Client: My binder covers a mostly helical patch on a carboxymuconolactone decarboxylase family protein from Actinomycetes, where a short turn lies among arginines and tryptophans.

The target is: MLSTGPDAAPSPLPAHVAAQADELDPHFGEYLRLQSRMRSVSGPGTLTVRERAFATMSVDVHYQTLEESFEVHVRRALGAGATEQDVRAVLRFNAQFGTTRAWRAWKALNALLVTA

The starting 64-residue minibinder is: MTLREQVKAVIRAKLENDDDDMEVVIAKVREASAELAKAMGEEPFSDDEVRAIFYEVFDEEGQQ

The two are predicted to dock like this:
């Protein structure tokens, strides 16, 4: 079940996850901490979880990464309070930048919603 | 088959095979639809009507 809050505050990176990443590669650990800080920053001039999910869905449309990456980003948008209508509006908006790739994303969304 | 149905068929083909910006694709559909309308003896759709039909096709596929 996805979160119903539209701009729910993101959780900070758990310390044990950061430590495991540092053991594998300290640069990747630094990346994860940076990513976590970006999620924790709020107020004027920052992006919400919903806004970031819409932005990353748009990147998925244009790179055609329409499998697991797209599913994660759609679910993140829904968990941040976006409706199916909102998610479809993002895909329609992206048609202005590439019609067939937006159409393929539309079909991928349809397939995702059937299996969910 | 109505002019509207034929225009939807043109749109579906473009959705599968034309990755230009949407306004460019709509212009191509308008040109094709005007030729269809002439062949059928009918009034061609306006730009706004073609755009509306374009999004109607999207919505039809979303409703499965």
């Amino acid at each position: 079940m996805l979160s119903t809050g539209p701009d729910a505050a993101p959780s900070p990176l758990p310390a044990h996850v950061a430590a495991q990443a540092d053991e594998l590669d300290p640069h990747f650990g630094e990346y994860l901490r940076l990513q976590s800080r970006m999620r924790s920053v709020s107020g004027p001039g920052t992006l919400t979880v919903r806004e970031r999910a819409f932005a990353t869905m748009s990147v998925d449309v244009h790179y055609q990464t329409l499998e697991e990456s797209f599913e994660v980003h759609v679910r993140r948008a829904l968990g941040a309070g976006a409706t199916e209508q909102d998610v479809r509006a993002v895909l329609r908006f992206n048609a202005q930048f590439g019609t067939t790739r937006a159409w393929r994303a539309w079909k991928a969304l349809n397939a995702l919603l059937v299996t969910a | 088959m109505t002019l509207r149905e034929q225009v939807k068929a043109v749109i579906r083909a473009k959705l599968e095979n034309d990755d230009d910006d949407m306004e460019v694709v709509i212009a191509k559909v308008r040109e094709a639809s005007a030729e269809l309308a002439k062949a059928m003896g009918e009034e061609p759709f306006s730009d706004d009507e073609v755009r509306a039909i374009f999004y109607e096709v999207f919505d039809e596929e979303g409703q499965q």

Consultant: The binder's loop after helix 1 meets the target from A95 to R101, while its helix 3 lies against target R92, W103 and W106. Positions up to 64 here are the binder's, and higher ones are the target's. All structures and binding effects I describe are computed predictions, with no measurements behind them. Each step is compared with the parent, the best design so far.

Client: Can I order D19E+E61L without worrying about losing binding?

Consultant: No, predicted binding drops. In the parent, loop residue D19 hydrogen-bonds to the target backbone from T99 to R101 and forms a salt bridge with R101, while E61 rests on W103. The variant cannot be placed reliably. A longer glutamate may fit that turn poorly, though E61L could also be responsible. The parent stays.

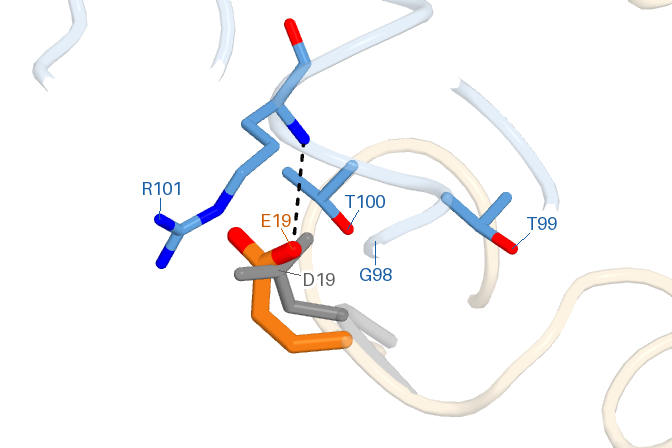
D19E beside target G98 to R101, with the old side chain gray, the new one orange and target residues blue. These views use one predicted model apiece and draw its polar contacts as dashes; the text counts only contacts that most of the models share.

Client: Does K14A+F58Y hurt binding?

Consultant: No, predicted binding is essentially unchanged. Position 14 in helix 1 only grazes T100 either way. In helix 3, Y58 keeps a ring against W103 and W106 and hydrogen-bonds to the backbone of A102 and W103. Losses elsewhere, including the E16 salt bridge to K107, may offset that. Neither mutation is kept.

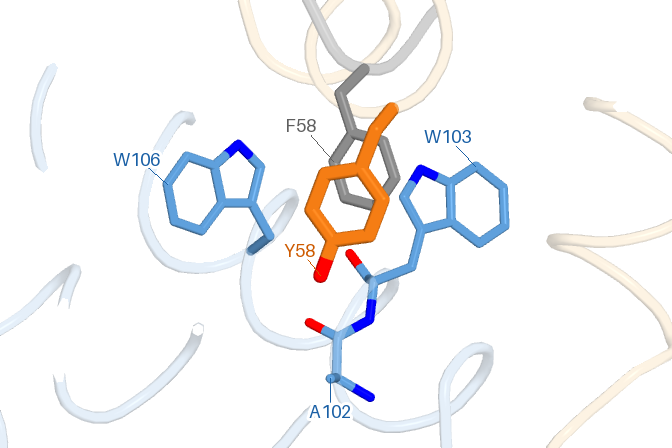
F58Y near target A102, W103 and W106, with the old binder laid onto the new pose.

Client: Does M22V+V25L bind better or worse than the parent?

Consultant: Worse, by prediction, so the parent stays. In helix 2, M22 sits against A95 and V25 against T99. The bigger leucine might crowd T99, but the variant's placement is uncertain and the two effects cannot be separated.

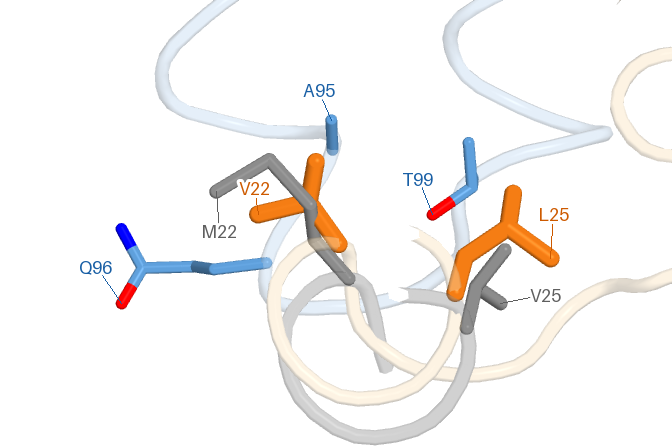
M22V+V25L near target A95, Q96 and T99.

Client: How does predicted affinity change with L15W+D19W?

Consultant: It falls sharply, and both are discarded. L15 in helix 1 normally leans on W103, and D19 fits against the turn. No dependable bound structure emerges. Tryptophan removes the charge that pairs with R101, and two bulky rings may be hard to accommodate.

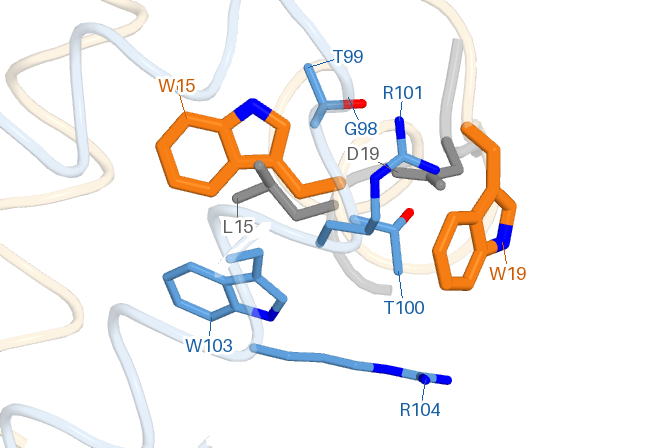
L15W+D19W with target G98 to R101, W103 and R104.

Client: Is N17Q+F54Y expected to enhance or reduce affinity?

Consultant: It is expected to reduce it, so neither stays. N17 in helix 1 only brushes T100, as F54 in helix 3 does T99. The variant has no clear binding position, and these faint contacts don't explain the loss.

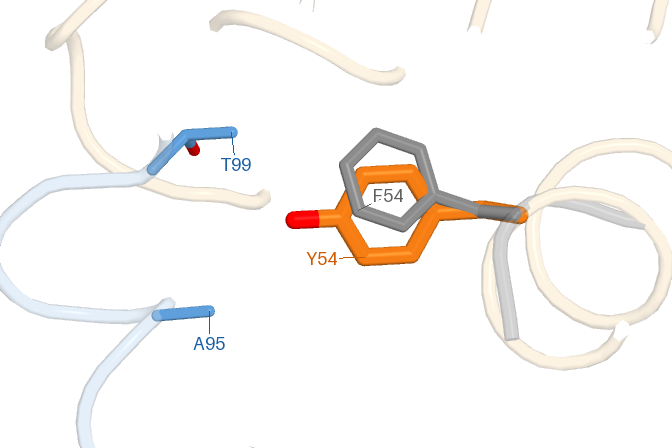
F54Y near target A95 and T99.

Client: Can I order E16D+D21P without losing binding?

Consultant: Yes, binding is predicted to improve, and this becomes the parent. At the end of helix 1, D16 keeps the hydrogen bond to W103 and the salt bridge to K107. In the loop, P21 gives up packing against Q96 and just skims the surface. Proline may stiffen the loop in a useful shape, but neither mutation is tested alone.

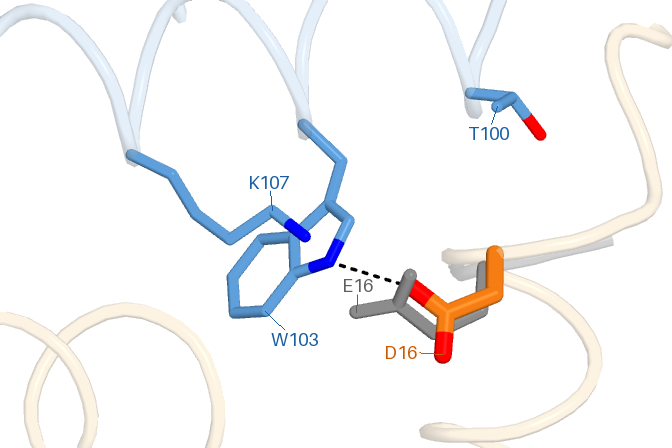
E16D with target T100, W103 and K107.

Client: Does D18E+F58L hurt binding?

Consultant: Yes, severely in the prediction, so both are dropped. Loop residue D18 bonds to T100 through its backbone, and F58 lies against W103 and W106. The variant finds no convincing fit. Leucine may cover those tryptophans less well than a flat aromatic ring, and D18E might disturb the loop.

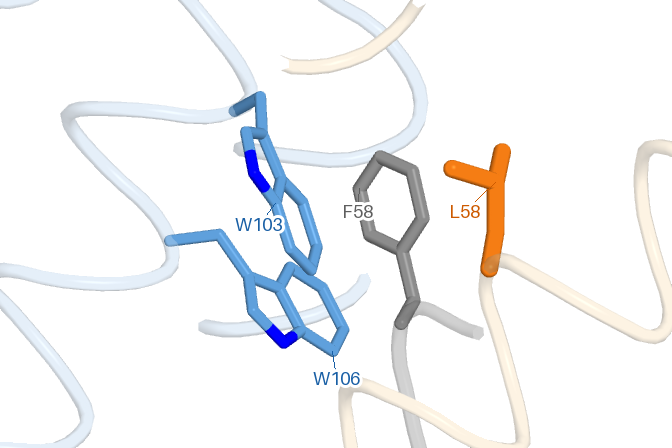
F58L beside target W103 and W106.

Client: I'm considering D16K+M22V. Does it bind better or worse?

Consultant: Better, by prediction, and both carry forward. K16 packs against W103, replacing the aspartate's hydrogen bond there and its salt bridge to K107. Lysine's long chain can suit an aromatic face. V22 preserves the packing on A95 and backbone bonds to A95 and T99. The earlier loss with M22V may therefore reflect V25L or the different parent.

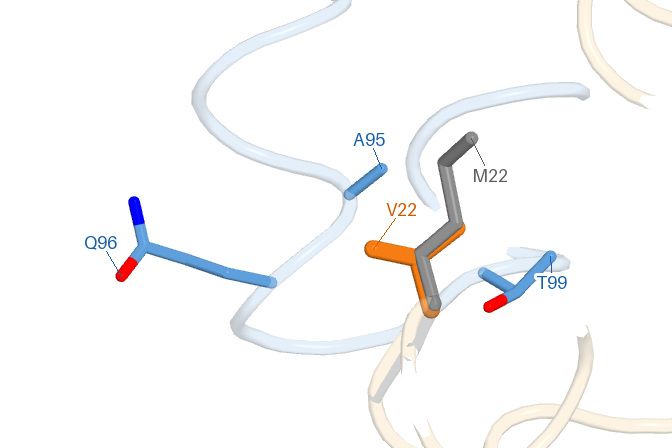
M22V near target A95, Q96 and T99.

Client: Describe the change in predicted affinity from F58E+D59R.

Consultant: It falls steeply, and the parent stands. F58 contacts both target tryptophans, while its neighbour D59 pairs with R92 and touches W106. The new arrangement is unresolved, but replacing a ring with a charge and facing R92 with another arginine are both plausible penalties.

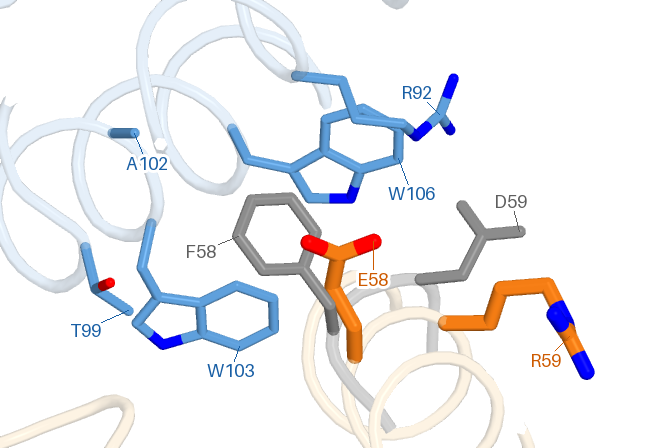
F58E+D59R with target R92, T99, A102, W103 and W106.

Client: Is V22Q+G62Y expected to be enhancing or reducing?

Consultant: Strongly reducing is the expectation, so neither is adopted. V22 offers A95 a nonpolar surface, and G62, in the binder's tail, hardly reaches N110. Without a trustworthy structure, I can only suggest that glutamine is too polar or tyrosine too bulky.

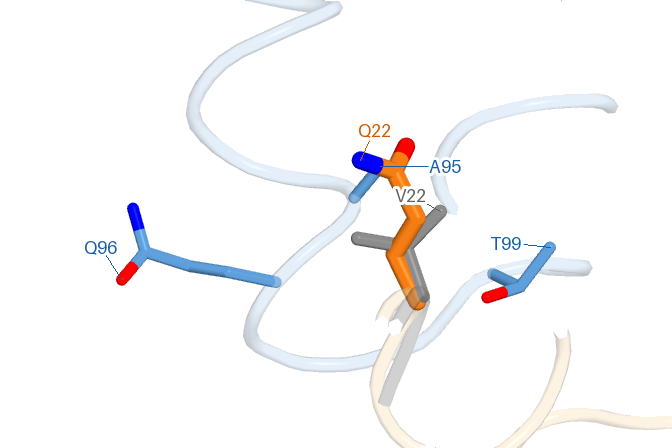
V22Q near target A95, Q96 and T99.

Client: Can I order D59E+G62D without risking binding?

Consultant: Yes, predicted binding improves, making this the parent. E59 keeps the R92 salt bridge and W106 packing. D62 has no lasting target contact, and E61 loses its packing on W103. Glutamate's reach, or extra negative charge near a basic surface, may help, but the contacts show no clear cause.

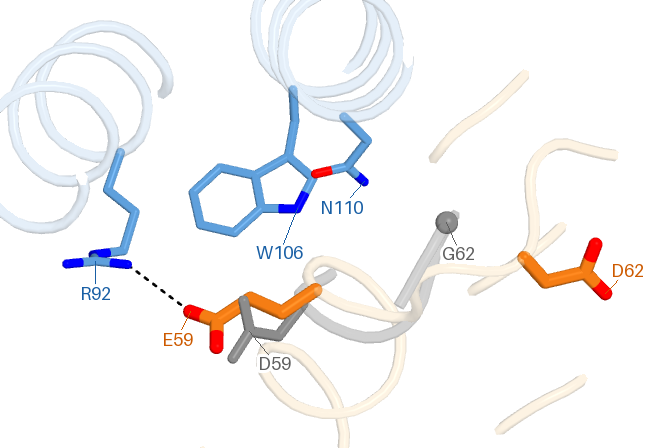
D59E+G62D with target R92, W106 and N110.

Client: Does D19N+V22G hurt binding?

Consultant: Yes, modelled binding is far weaker, and both are rejected. No reliable complex is predicted. Asparagine has nearly the shape of D19 but lacks its charge for R101. Glycine removes the side chain against A95 and may loosen helix 2. Either could account for the loss.

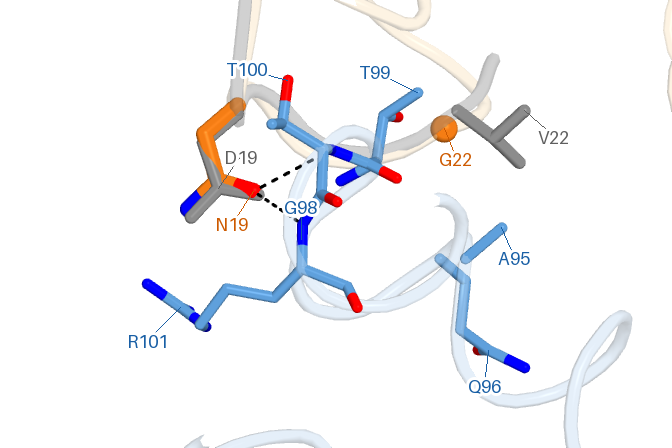
D19N+V22G with target A95, Q96 and G98 to R101.

Client: Would K16M+Q63V bind better or worse than the parent?

Consultant: Neither, it is predicted to be about the same, so the parent stays. M16 rests on W103 as lysine does, suggesting that a positive charge is dispensable there. In the tail, Q63 only grazes K107, and V63 makes no consistent contact.

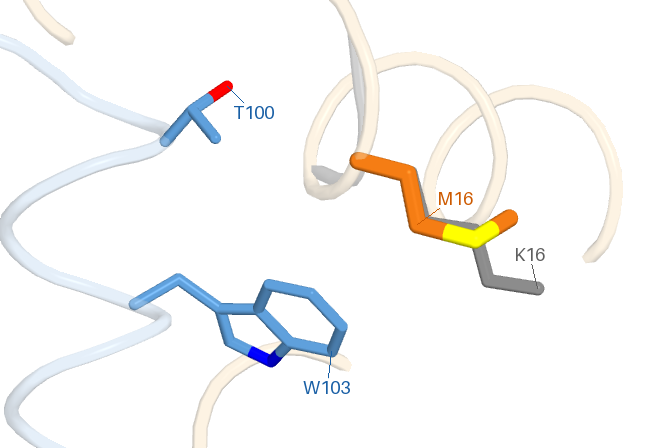
K16M beside target T100 and W103.

Client: What happens to predicted affinity with Y55W?

Consultant: It rises, and W55 is kept. Y55 in helix 3 touches R92 in the starting design but has no stable contact in this parent. Tryptophan packs against R92, probably because its broader ring reaches the arginine more readily. As a lone mutation, it earns the credit.

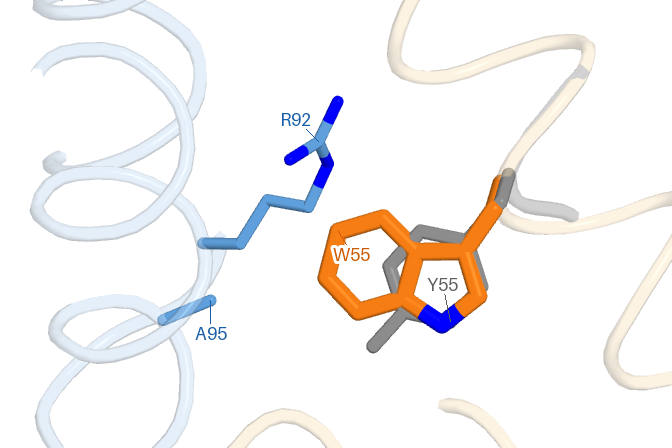
Y55W beside target R92 and A95.

Client: Is K16A+E59L expected to enhance or reduce affinity?

Consultant: It is expected to reduce it greatly, so the parent stays. A16 scarcely reaches W103, where lysine packs. L59 touches R92 and W106 but cannot form the salt bridge, and W55 also loses its hold on R92. Lost charge pairing and lost packing may both contribute.

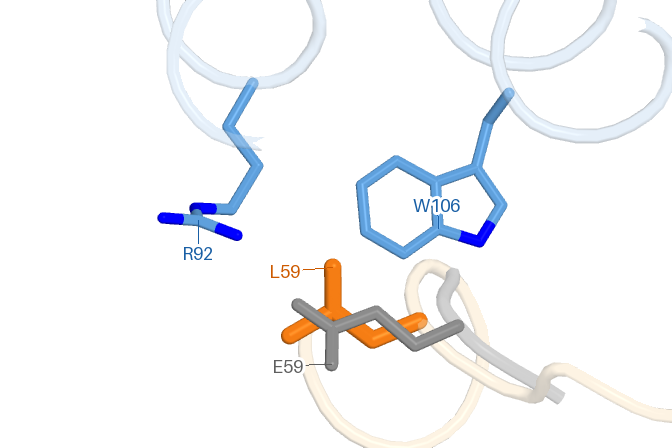
E59L with target R92 and W106.

Client: Can I order F58Y+Q63R without worrying about binding?

Consultant: No, binding is predicted to drop, and neither is kept. Y58 still meets both tryptophans and trades packing on A102 for a hydrogen bond to its backbone. Q63 rests on W103 in this parent, and R63 loses that contact. Tyrosine brings no net gain in either pairing tried, though the cost here could come from Q63R.

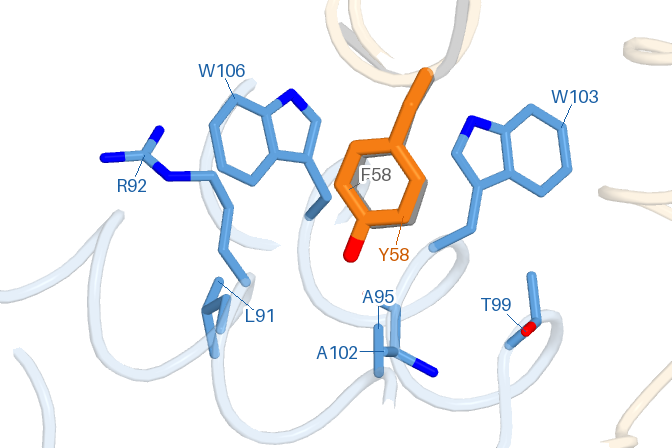
F58Y among target residues including A102, W103 and W106.

Client: Does L36I+Q63L hurt binding?

Consultant: No, computed binding holds about steady, and the parent is retained. Position 36 in helix 2 has no persistent target contact either way. L63 loses the W103 packing, which suggests that this contact matters little.

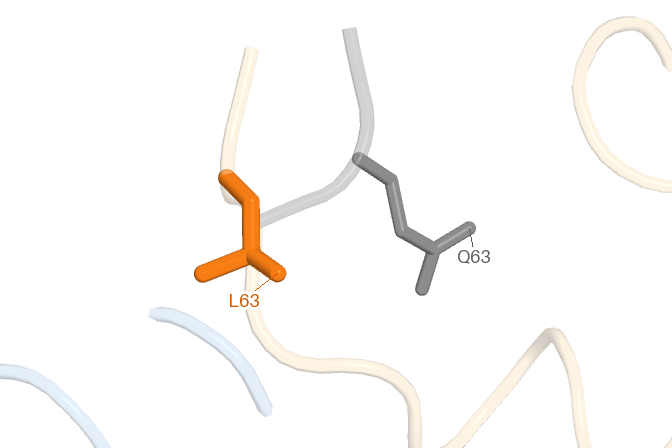
Q63L with the old binder laid onto the new pose and no target residue close enough to draw.

Client: Which design comes out best overall?

Consultant: The one carrying E16K+D21P+M22V+Y55W+D59E+G62D relative to the start. It is predicted to bind far better, with a confidently modelled interface.

Its sequence is: MTLREQVKAVIRAKLKNDDDPVEVVIAKVREASAELAKAMGEEPFSDDEVRAIFWEVFEEEDQQ

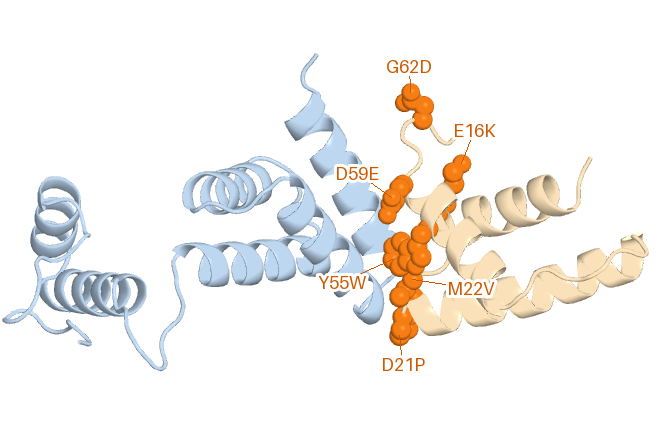
The whole final complex, with the target pale blue, the binder pale orange and side chains that differ from the start as orange spheres.

Client: What does this target want from a binder?

Consultant: At the target's turn, the predictions favor an aspartate at binder position 19, bonding to the backbone and pairing with R101. The backbones of L15, D18, D20 and V22 add hydrogen bonds, and proline is accepted at 21. Nonpolar V22, V25 and F54 cover A95 and T99.

Along the target's helices, they favor L15 and a long side chain such as lysine or methionine at 16 against W103, an aromatic ring at 58 against W103 and W106, and tryptophan at 55 with an acid at 59 for R92.

They argue against replacing D19, putting glycine or glutamine at 22, removing the ring at 58 or losing the acid at 59. Each of those warnings comes from paired mutations, so the blame on any one position remains an inference.